The surface this binder covers is largely greasy: a phenylalanine-rich stretch near the start of the target's chain, a few neighbouring strands, and a loop where another phenylalanine sits among basic residues. The target is a peptidase S24/S26A/S26B/S26C domain-containing protein from the Microgenomates group, and the binder is a helical miniprotein of 94 residues. Every complex here is a computer model, and every outcome is a prediction drawn from it.

Target sequence: MVSFNIFNFFPLQKFRIEENSMSPFLKPGDTVLISRFGKIKIGDVVVFEVNDKHYVKRIEKIKGDKYFLTGDNKKESIDSRRFGWIEKKDIIGKVIANF

Starting binder: SEEERIRREVIKILKELRKKAKKAKSIKELLKVLEEMENLLKKYNDYVDADILKEAVEVHIDIAKRLDELNGGKGVFSKEDYAFMYAILAILSQ

Computed backbone of the complex, before any changes:
């Protein structure tokens, strides 16, 4: 039986937080659980991918399929204020739990 | 409400996918169940909530168990794999 990885289809994923941009809500060492599905609303925290790297930020504005993302730690966050709006296709999912 | 009705229909379909997973006789059939679930959740993305996510995880657990059975009783998935899926169910139940 060939290794068949059903977790590629799993509706939830874990990510370990390694940056301080979402402090105090998320701190380095925290784990987030994200859902790949569900309506994304202003105030949600999402994980997105840019240039094969994953980032976590809060949805501040929504315009169609584009999202303006900011870190809760404004002073230490590089986010949409610098790189602009993110498209829905680059969002991996929304945070539904952290621990 | 109309949202509640749609969510109940999505859960009904997911429960049918669980039945398909439990009866599957090949990896190909199980992959089809996974694809059907992916397409369902994409189609009804705006309605996906904790209850729908829980049922989707249940489909995955059923698929994992069936893959183990089809592998001649030789476990493909570890205790840790199952513990992860059950931990997710617990989180979603809060």
């Amino acid at each position: 039986m060939v290794s068949f990885n059903i977790f590629n289809f799993f509706p939830l994923q874990k990510f370990r937080i390694e940056e301080n941009s979402m402090s105090p809500f998320l701190k380095p060492g925290d784990t987030v659980l994200i859902s790949r599905f569900g309506k994304i609303k202003i105030g949600d925290v999402v994980v997105f991918e840019v240039n094969d790297k994953h980032y976590v930020k809060r949805i501040e504005k929504i315009k169609g399929d584009k999202y303006f993302l900011t870190g809760d730690n404004k002073k230490e966050s590089i986010d949409s204020r610098r790189f602009g709006w993110i498209e829905k296709k680059d969002i991996i999912g929304k945070v539904i739990a952290n621990f | 409400s109309e949202e509640e009705r749609i969510r109940r229909e999505v859960i009904k379909i997911l429960k049918e996918l669980r039945k398909k997973a439990k009866k599957a006789k090949s990896i190909k059939e199980l992959l089809k169940v996974l694809e059907e679930m992916e397409n369902l959740l994409k189609k009804y993305n705006d309605y996906v909530d904790a209850d729908i996510l829980k049922e989707a995880v249940e489909v995955h657990i059923d698929i994992a168990k069936r893959l183990d059975e089809l592998n001649g009783g030789k476990g493909v998935f570890s205790k840790e794999d199952y513990a992860f899926m059950y931990a997710i169910l617990a989180i979603l139940s809060q």

Each candidate makes one change to the binder and is compared with the reference, the best design so far.

Problem. Binder L34, in helix 2, rests against target F4, I6 and F9. Would the L34Y candidate outcompete the reference for the target?

Solution. No, it is predicted to lose heavily, and the model finds no convincing way to dock it. A rigid ring tipped with a hydroxyl probably fits poorly among these hydrophobic side chains.

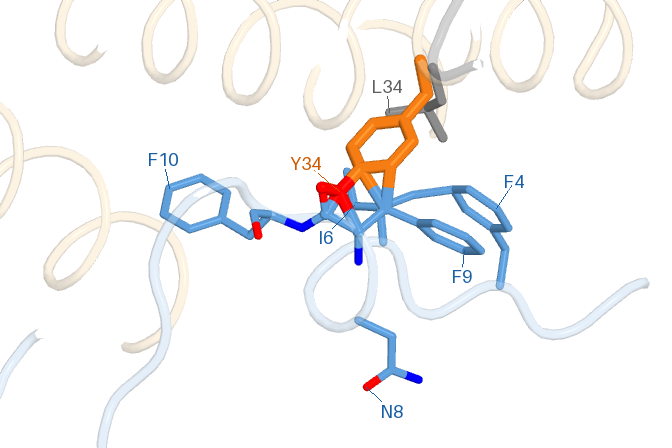
L34Y near target F4, I6 and F9, with the old side chain in gray, the new one in orange and the target's residues in blue. Each close-up shows one of several predicted models, with close polar atoms joined by dashes; a bond that most other predictions lack is treated as absent in the text.

Problem. Binder V48, in the loop after helix 2, touches target F37. How does V48L affect the thermodynamic favourability of binding?

Solution. Predicted favourability drops sharply, and no reliable placement emerges. Leucine is also greasy, so its longer reach is the likelier difficulty.

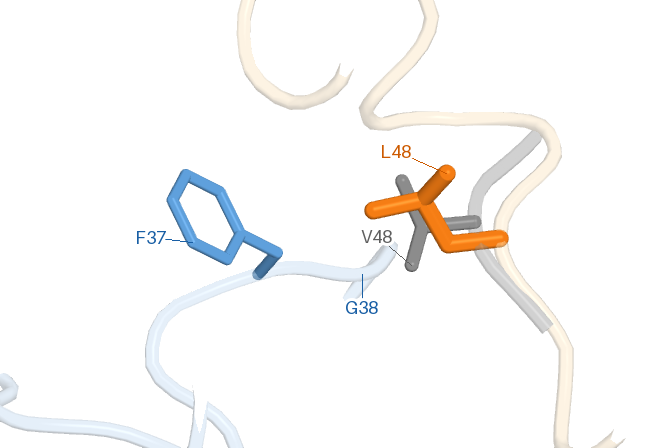
V48L beside target F37 and G38.

Problem. Binder L41, in helix 2, also lies against target F37. Does L41Q favour binding or disfavour it?

Solution. It strongly disfavours predicted binding, leaving the docking uncertain. A polar amide is presumably a poor substitute for leucine's close fit to the ring.

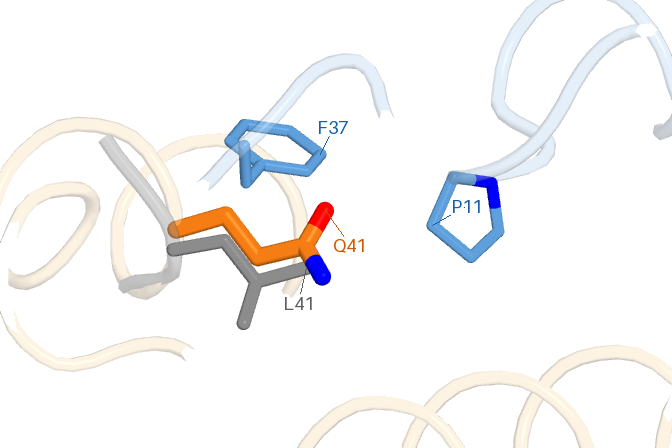
L41Q near target P11 and F37, with the candidate laid onto the earlier design's pose.

Problem. Return to binder V48 and its contact with target F37. Would V48A outcompete the reference?

Solution. No, plausibly it would lose. Alanine still reaches F37 but offers less surface. With leucine failing too, the site seems sized for valine.

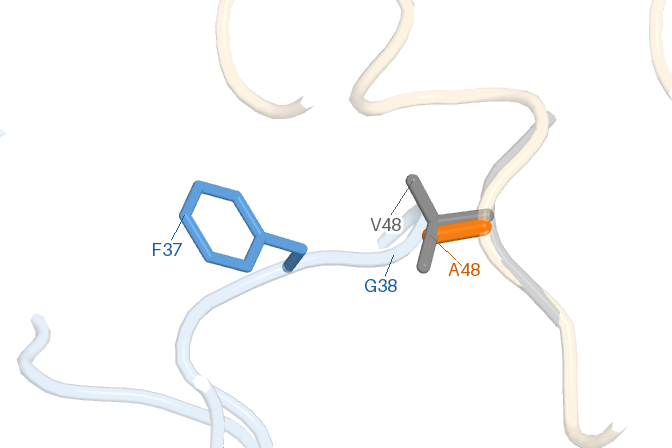
V48A beside target F37 and G38.

Problem. Take binder L34 again, among target F4, I6 and F9. What does L34F do to the favourability of binding?

Solution. It goes down in the prediction, although phenylalanine keeps all three partners. Both aromatics fare worse than leucine, which suggests that ring shape is a problem and that tyrosine's hydroxyl compounds it.

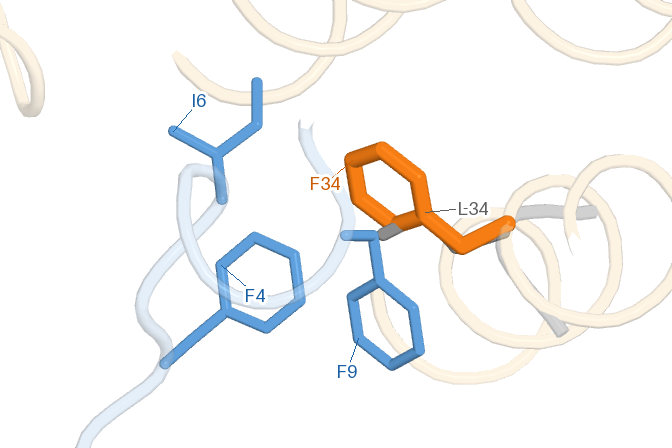
L34F among target F4, I6 and F9.

Problem. Binder A56, in helix 3, only grazes target P11. Does A56Y favour binding or disfavour it?

Solution. It favours predicted binding and becomes the reference. Tyrosine lies against P11 and hydrogen-bonds to the backbone of target F9, probably filling space that alanine leaves empty.

The surroundings shift as well. Binder E35, V57 and H60 gain contacts with target F9, P11 and F7, respectively. Binder H60 loses its hydrogen bonds to the target backbone at F9 and F10, and binder N45 loses its backbone-to-backbone bond with target G38.

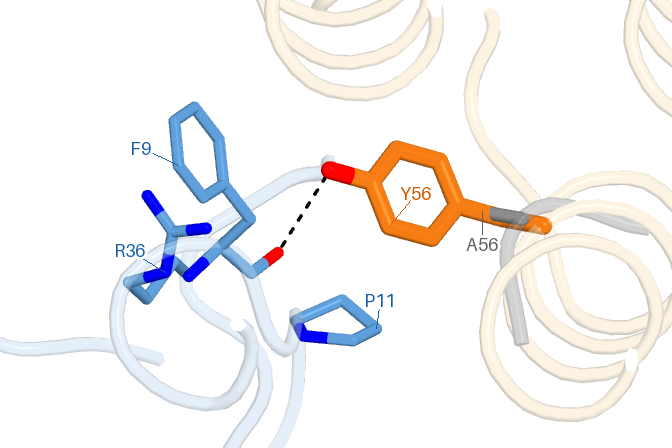
A56Y near target F9, P11 and R36.

Problem. Binder F84, in helix 4, spans target F7, F10 and K14. Would F84V outcompete the reference?

Solution. No, it is expected to lose by a wide margin. Valine holds no lasting contact with the target and is probably too short to cross the gap.

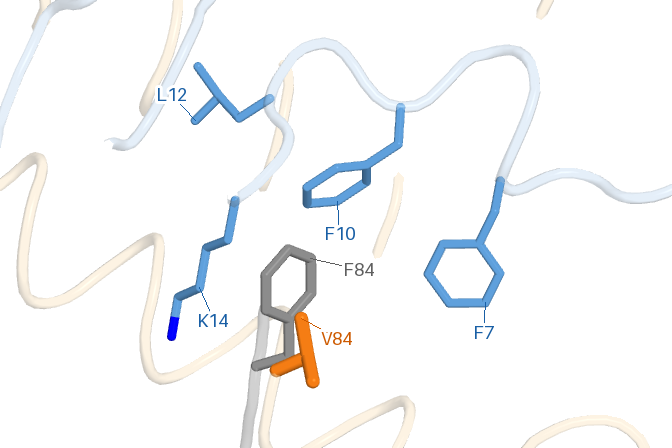
F84V near target F7, F10, L12 and K14.

Problem. Binder I88, a turn further along helix 4, meets target F10, L12 and L33. How does I88T affect the favourability of binding?

Solution. Predicted favourability goes up, and T88 joins Y56 in the reference. Threonine keeps the same three partners, while binder L34 loses touch with target F4. A smaller branched side chain may sit more comfortably, but the contacts do not explain the gain.

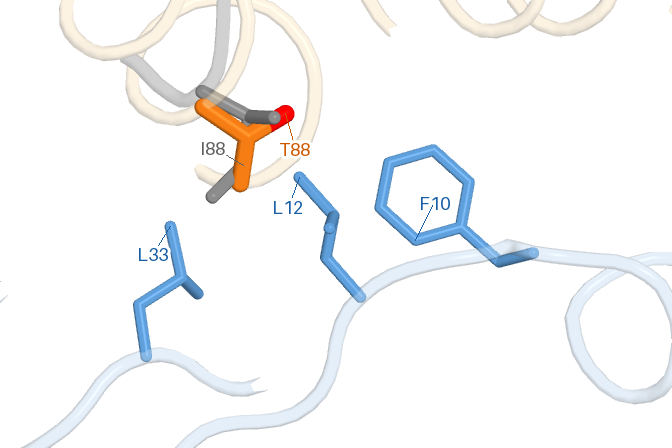
I88T against target F10, L12 and L33.

Problem. Binder K42, in helix 2, just brushes target F37. Does K42L favour binding or disfavour it?

Solution. It disfavours binding in the model, even though leucine now settles against F37. The contacts give no reason for the loss; perhaps this edge position is better served by a charged side chain facing water.

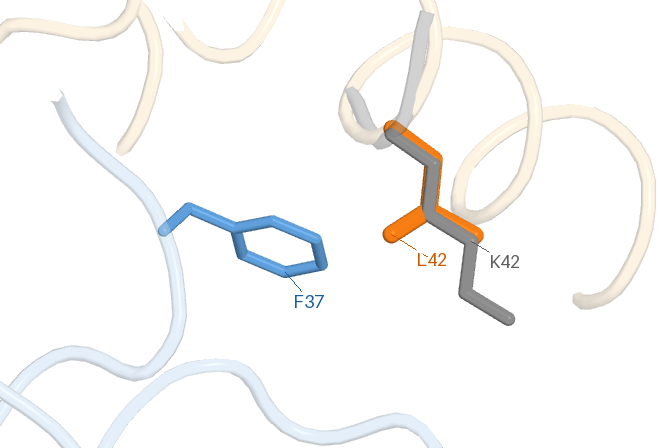
K42L beside target F37.

Problem. Consider binder F84 once more, across from target F7, F10 and K14. Would F84E outcompete the reference?

Solution. No, the prediction puts it far behind. Glutamate makes no stable contact, even with the positively charged K14, and binder I27 loses a contact with target F4. The position seems to need nonpolar reach more than a complementary charge.

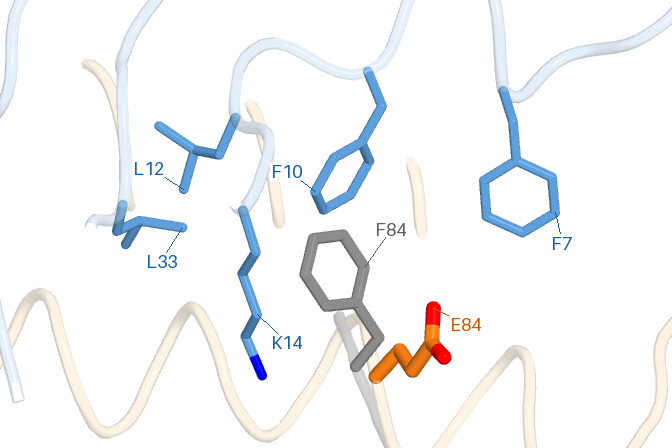
F84E near target F7, F10 and K14.

Problem. Binder Y56 covers target P11 and hydrogen-bonds to the backbone of target F9. How does Y56P affect the favourability of binding?

Solution. The computed favourability falls. Proline still touches P11 but cannot make the hydrogen bond, and it may strain helix 3. Binder V57 and H60 let go of target P11 and F7, respectively. In return, binder N45 reaches target F37 and H60 regains its bond to the target's F10 backbone, apparently too little to compensate.

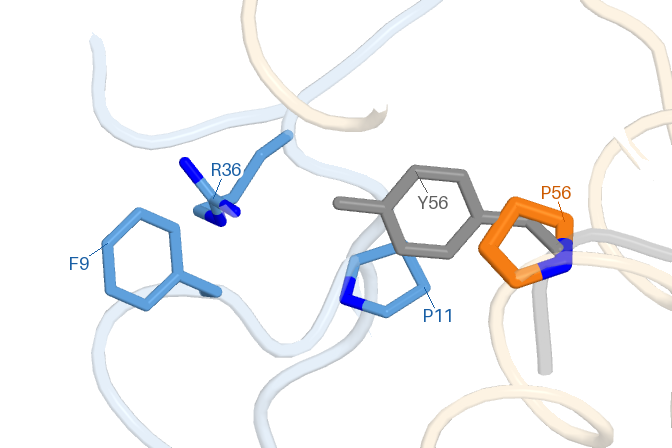
Y56P near target F9, P11 and R36.

Problem. Binder L41 still rests on target F37. Does L41I favour binding or disfavour it?

Solution. It strongly disfavours predicted binding. Isoleucine keeps the F37 contact, but binder D46 parts from target K39 and binder L67 from target I6. Branching next to the backbone may disturb how the helix sits. Taken with glutamine, this suggests that leucine's shape matters as well as its greasiness.

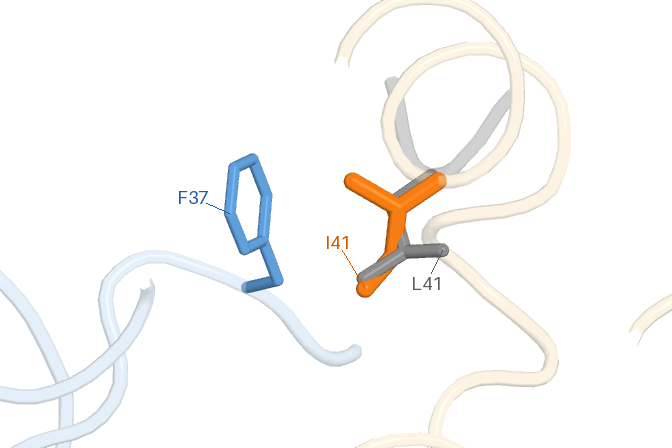
L41I against target F37.

Problem. Binder L92, near the end of helix 4, touches target L12. Would L92F outcompete the reference?

Solution. No, plausibly it would fall behind. The ring keeps L12 and adds target I96, but binder H60 loses target F7. The extra bulk may nudge the binder away from a better fit elsewhere.

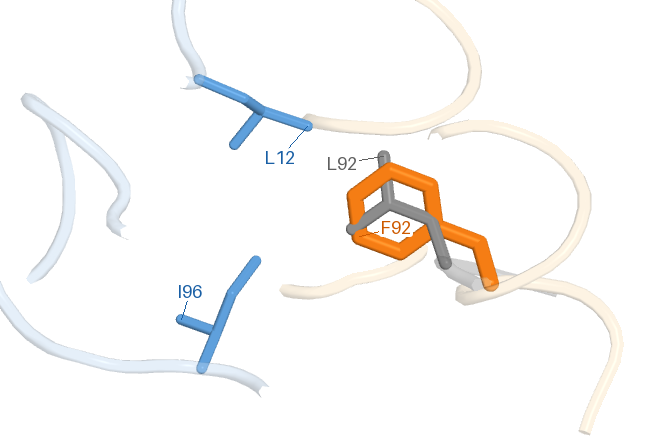
L92F beside target L12 and I96.

Problem. Binder I91, in helix 4, lies against target L33 and F99. How does I91Y affect the favourability of binding?

Solution. It is predicted to go down. Tyrosine keeps L33, reaches target I96 and A97, and hydrogen-bonds to the I96 backbone. However, it gives up F99, and binder T88 loses L33. The new contacts apparently do not repay the packing they displace.

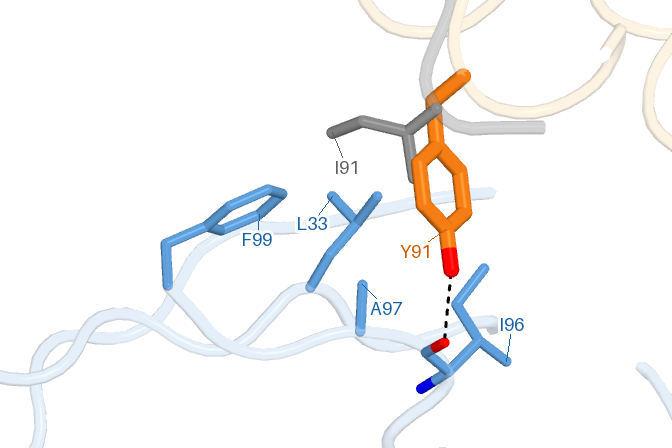
I91Y among target L33, I96, A97 and F99.

Problem. Binder E35, in helix 2, leans on target F9. Does E35W favour binding or disfavour it?

Solution. Neither, the model suggests, so E35 stays. Tryptophan touches F9 and gains no other partner, which points to a tolerant position at the rim.

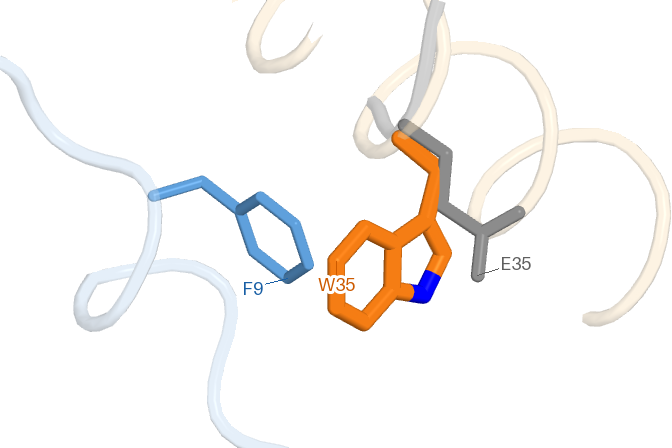
E35W beside target F9.

Problem. Binder D81, in helix 4, contacts target F7. Would D81E outcompete the reference?

Solution. Plausibly not; they look evenly matched, and D81 stays. Glutamate keeps both the charge and the F7 contact, so its extra carbon seems to matter little.

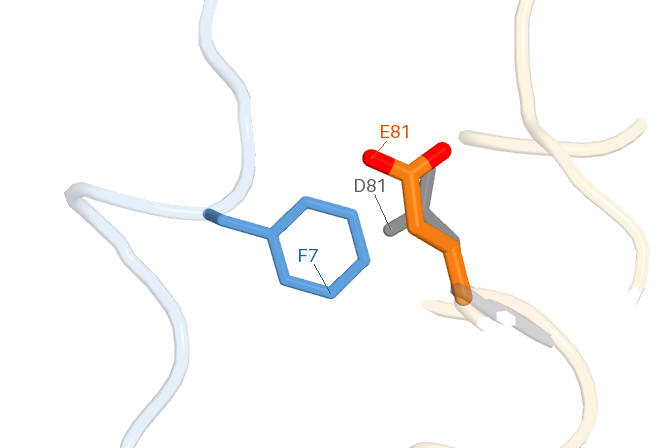
D81E beside target F7.

Problem. Binder I27, in helix 2, touches target F4 in the current reference. How does I27E affect the favourability of binding?

Solution. Predicted favourability rises, and E27 is carried forward with Y56 and T88. Glutamate lies against target V2 and hydrogen-bonds to both the side chain and the backbone of target S3. Binder L31, L34 and L67 also pick up target F9, F4 and V2, respectively. An acidic residue may suit the exposed start of the target's chain better than a greasy one.

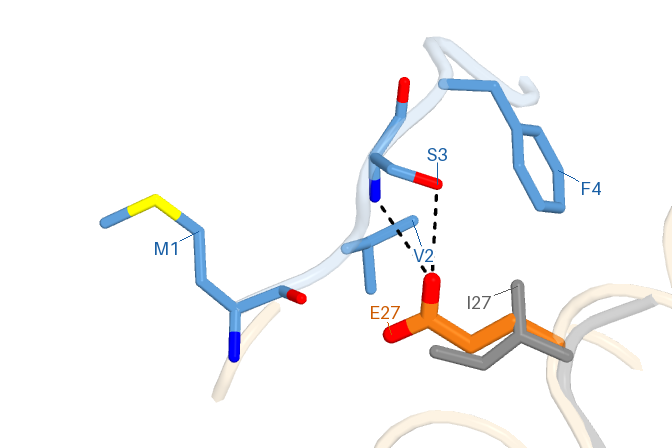
I27E near target M1, V2, S3 and F4.

Problem. Binder E27 now touches target V2 and hydrogen-bonds to target S3. Does E27D favour binding or disfavour it?

Solution. Neither, it seems: the predictions are about level, and E27 stays. The shorter aspartate only skims target M1 through F4, without the bonds to S3. Those bonds therefore look dispensable, and the advantage over isoleucine may come from the charge or polarity that both acids share.

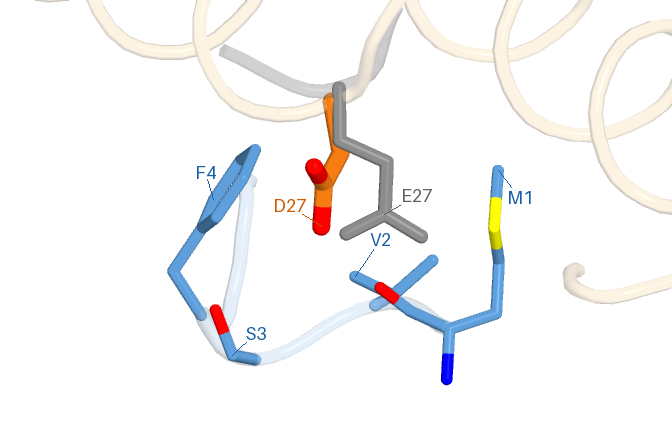
E27D near target M1, V2, S3 and F4.

Problem. In this reference, binder F84 rests on target F10 and K14. Would F84M outcompete it?

Solution. Plausibly not; the two look about equal, and F84 stays. Methionine touches target F7 and F10, while binder T88 loses target L33. Set beside valine and glutamate, this suggests that the position needs a long nonpolar side chain, with or without a ring.

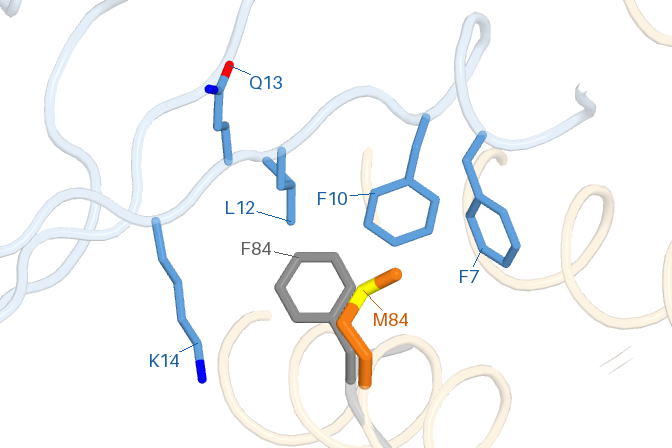
F84M near target F7, F10 and K14.

The best design overall combines I27E, A56Y and I88T. It is predicted to bind far better than the starting design, and its interface is modelled with confidence.

Final binder: SEEERIRREVIKILKELRKKAKKAKSEKELLKVLEEMENLLKKYNDYVDADILKEYVEVHIDIAKRLDELNGGKGVFSKEDYAFMYATLAILSQ

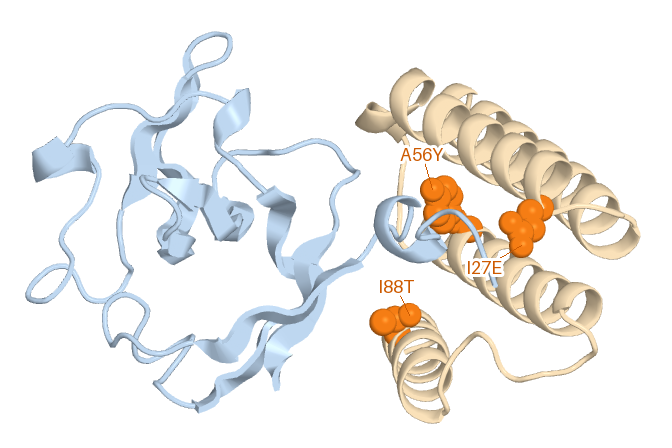
The whole final complex, with the target in pale blue, the binder in pale orange and the side chains that differ from the start as orange spheres.

What, then, does this target want? The predictions favour closely fitted hydrophobic side chains over its greasy patches: binder L34 against target F4, I6 and F9, binder L41 and V48 against target F37, and phenylalanine or methionine at binder position 84 against target F10. Along the target's strands they favour modest bulk, with binder T88, I91 and L92 covering target L12, L33 and F99. Binder H60 among the target's phenylalanines and the salt bridge from binder E38 to target R36 also feature in the modelled interface, though neither position is varied here.

Polar groups are favoured in particular places: a tyrosine at binder position 56 that covers target P11 and reaches the backbone of target F9, and an acidic residue at binder position 27 near the start of the target's chain. Binder positions 35 and 81 tolerate the replacements tried.

The predictions argue against aromatic rings at binder positions 34, 91 and 92, resizing V48, reshaping L41 or making it polar, leucine at 42, proline at 56, and a short or acidic side chain at 84. On this surface, an added contact is no guarantee of better predicted binding.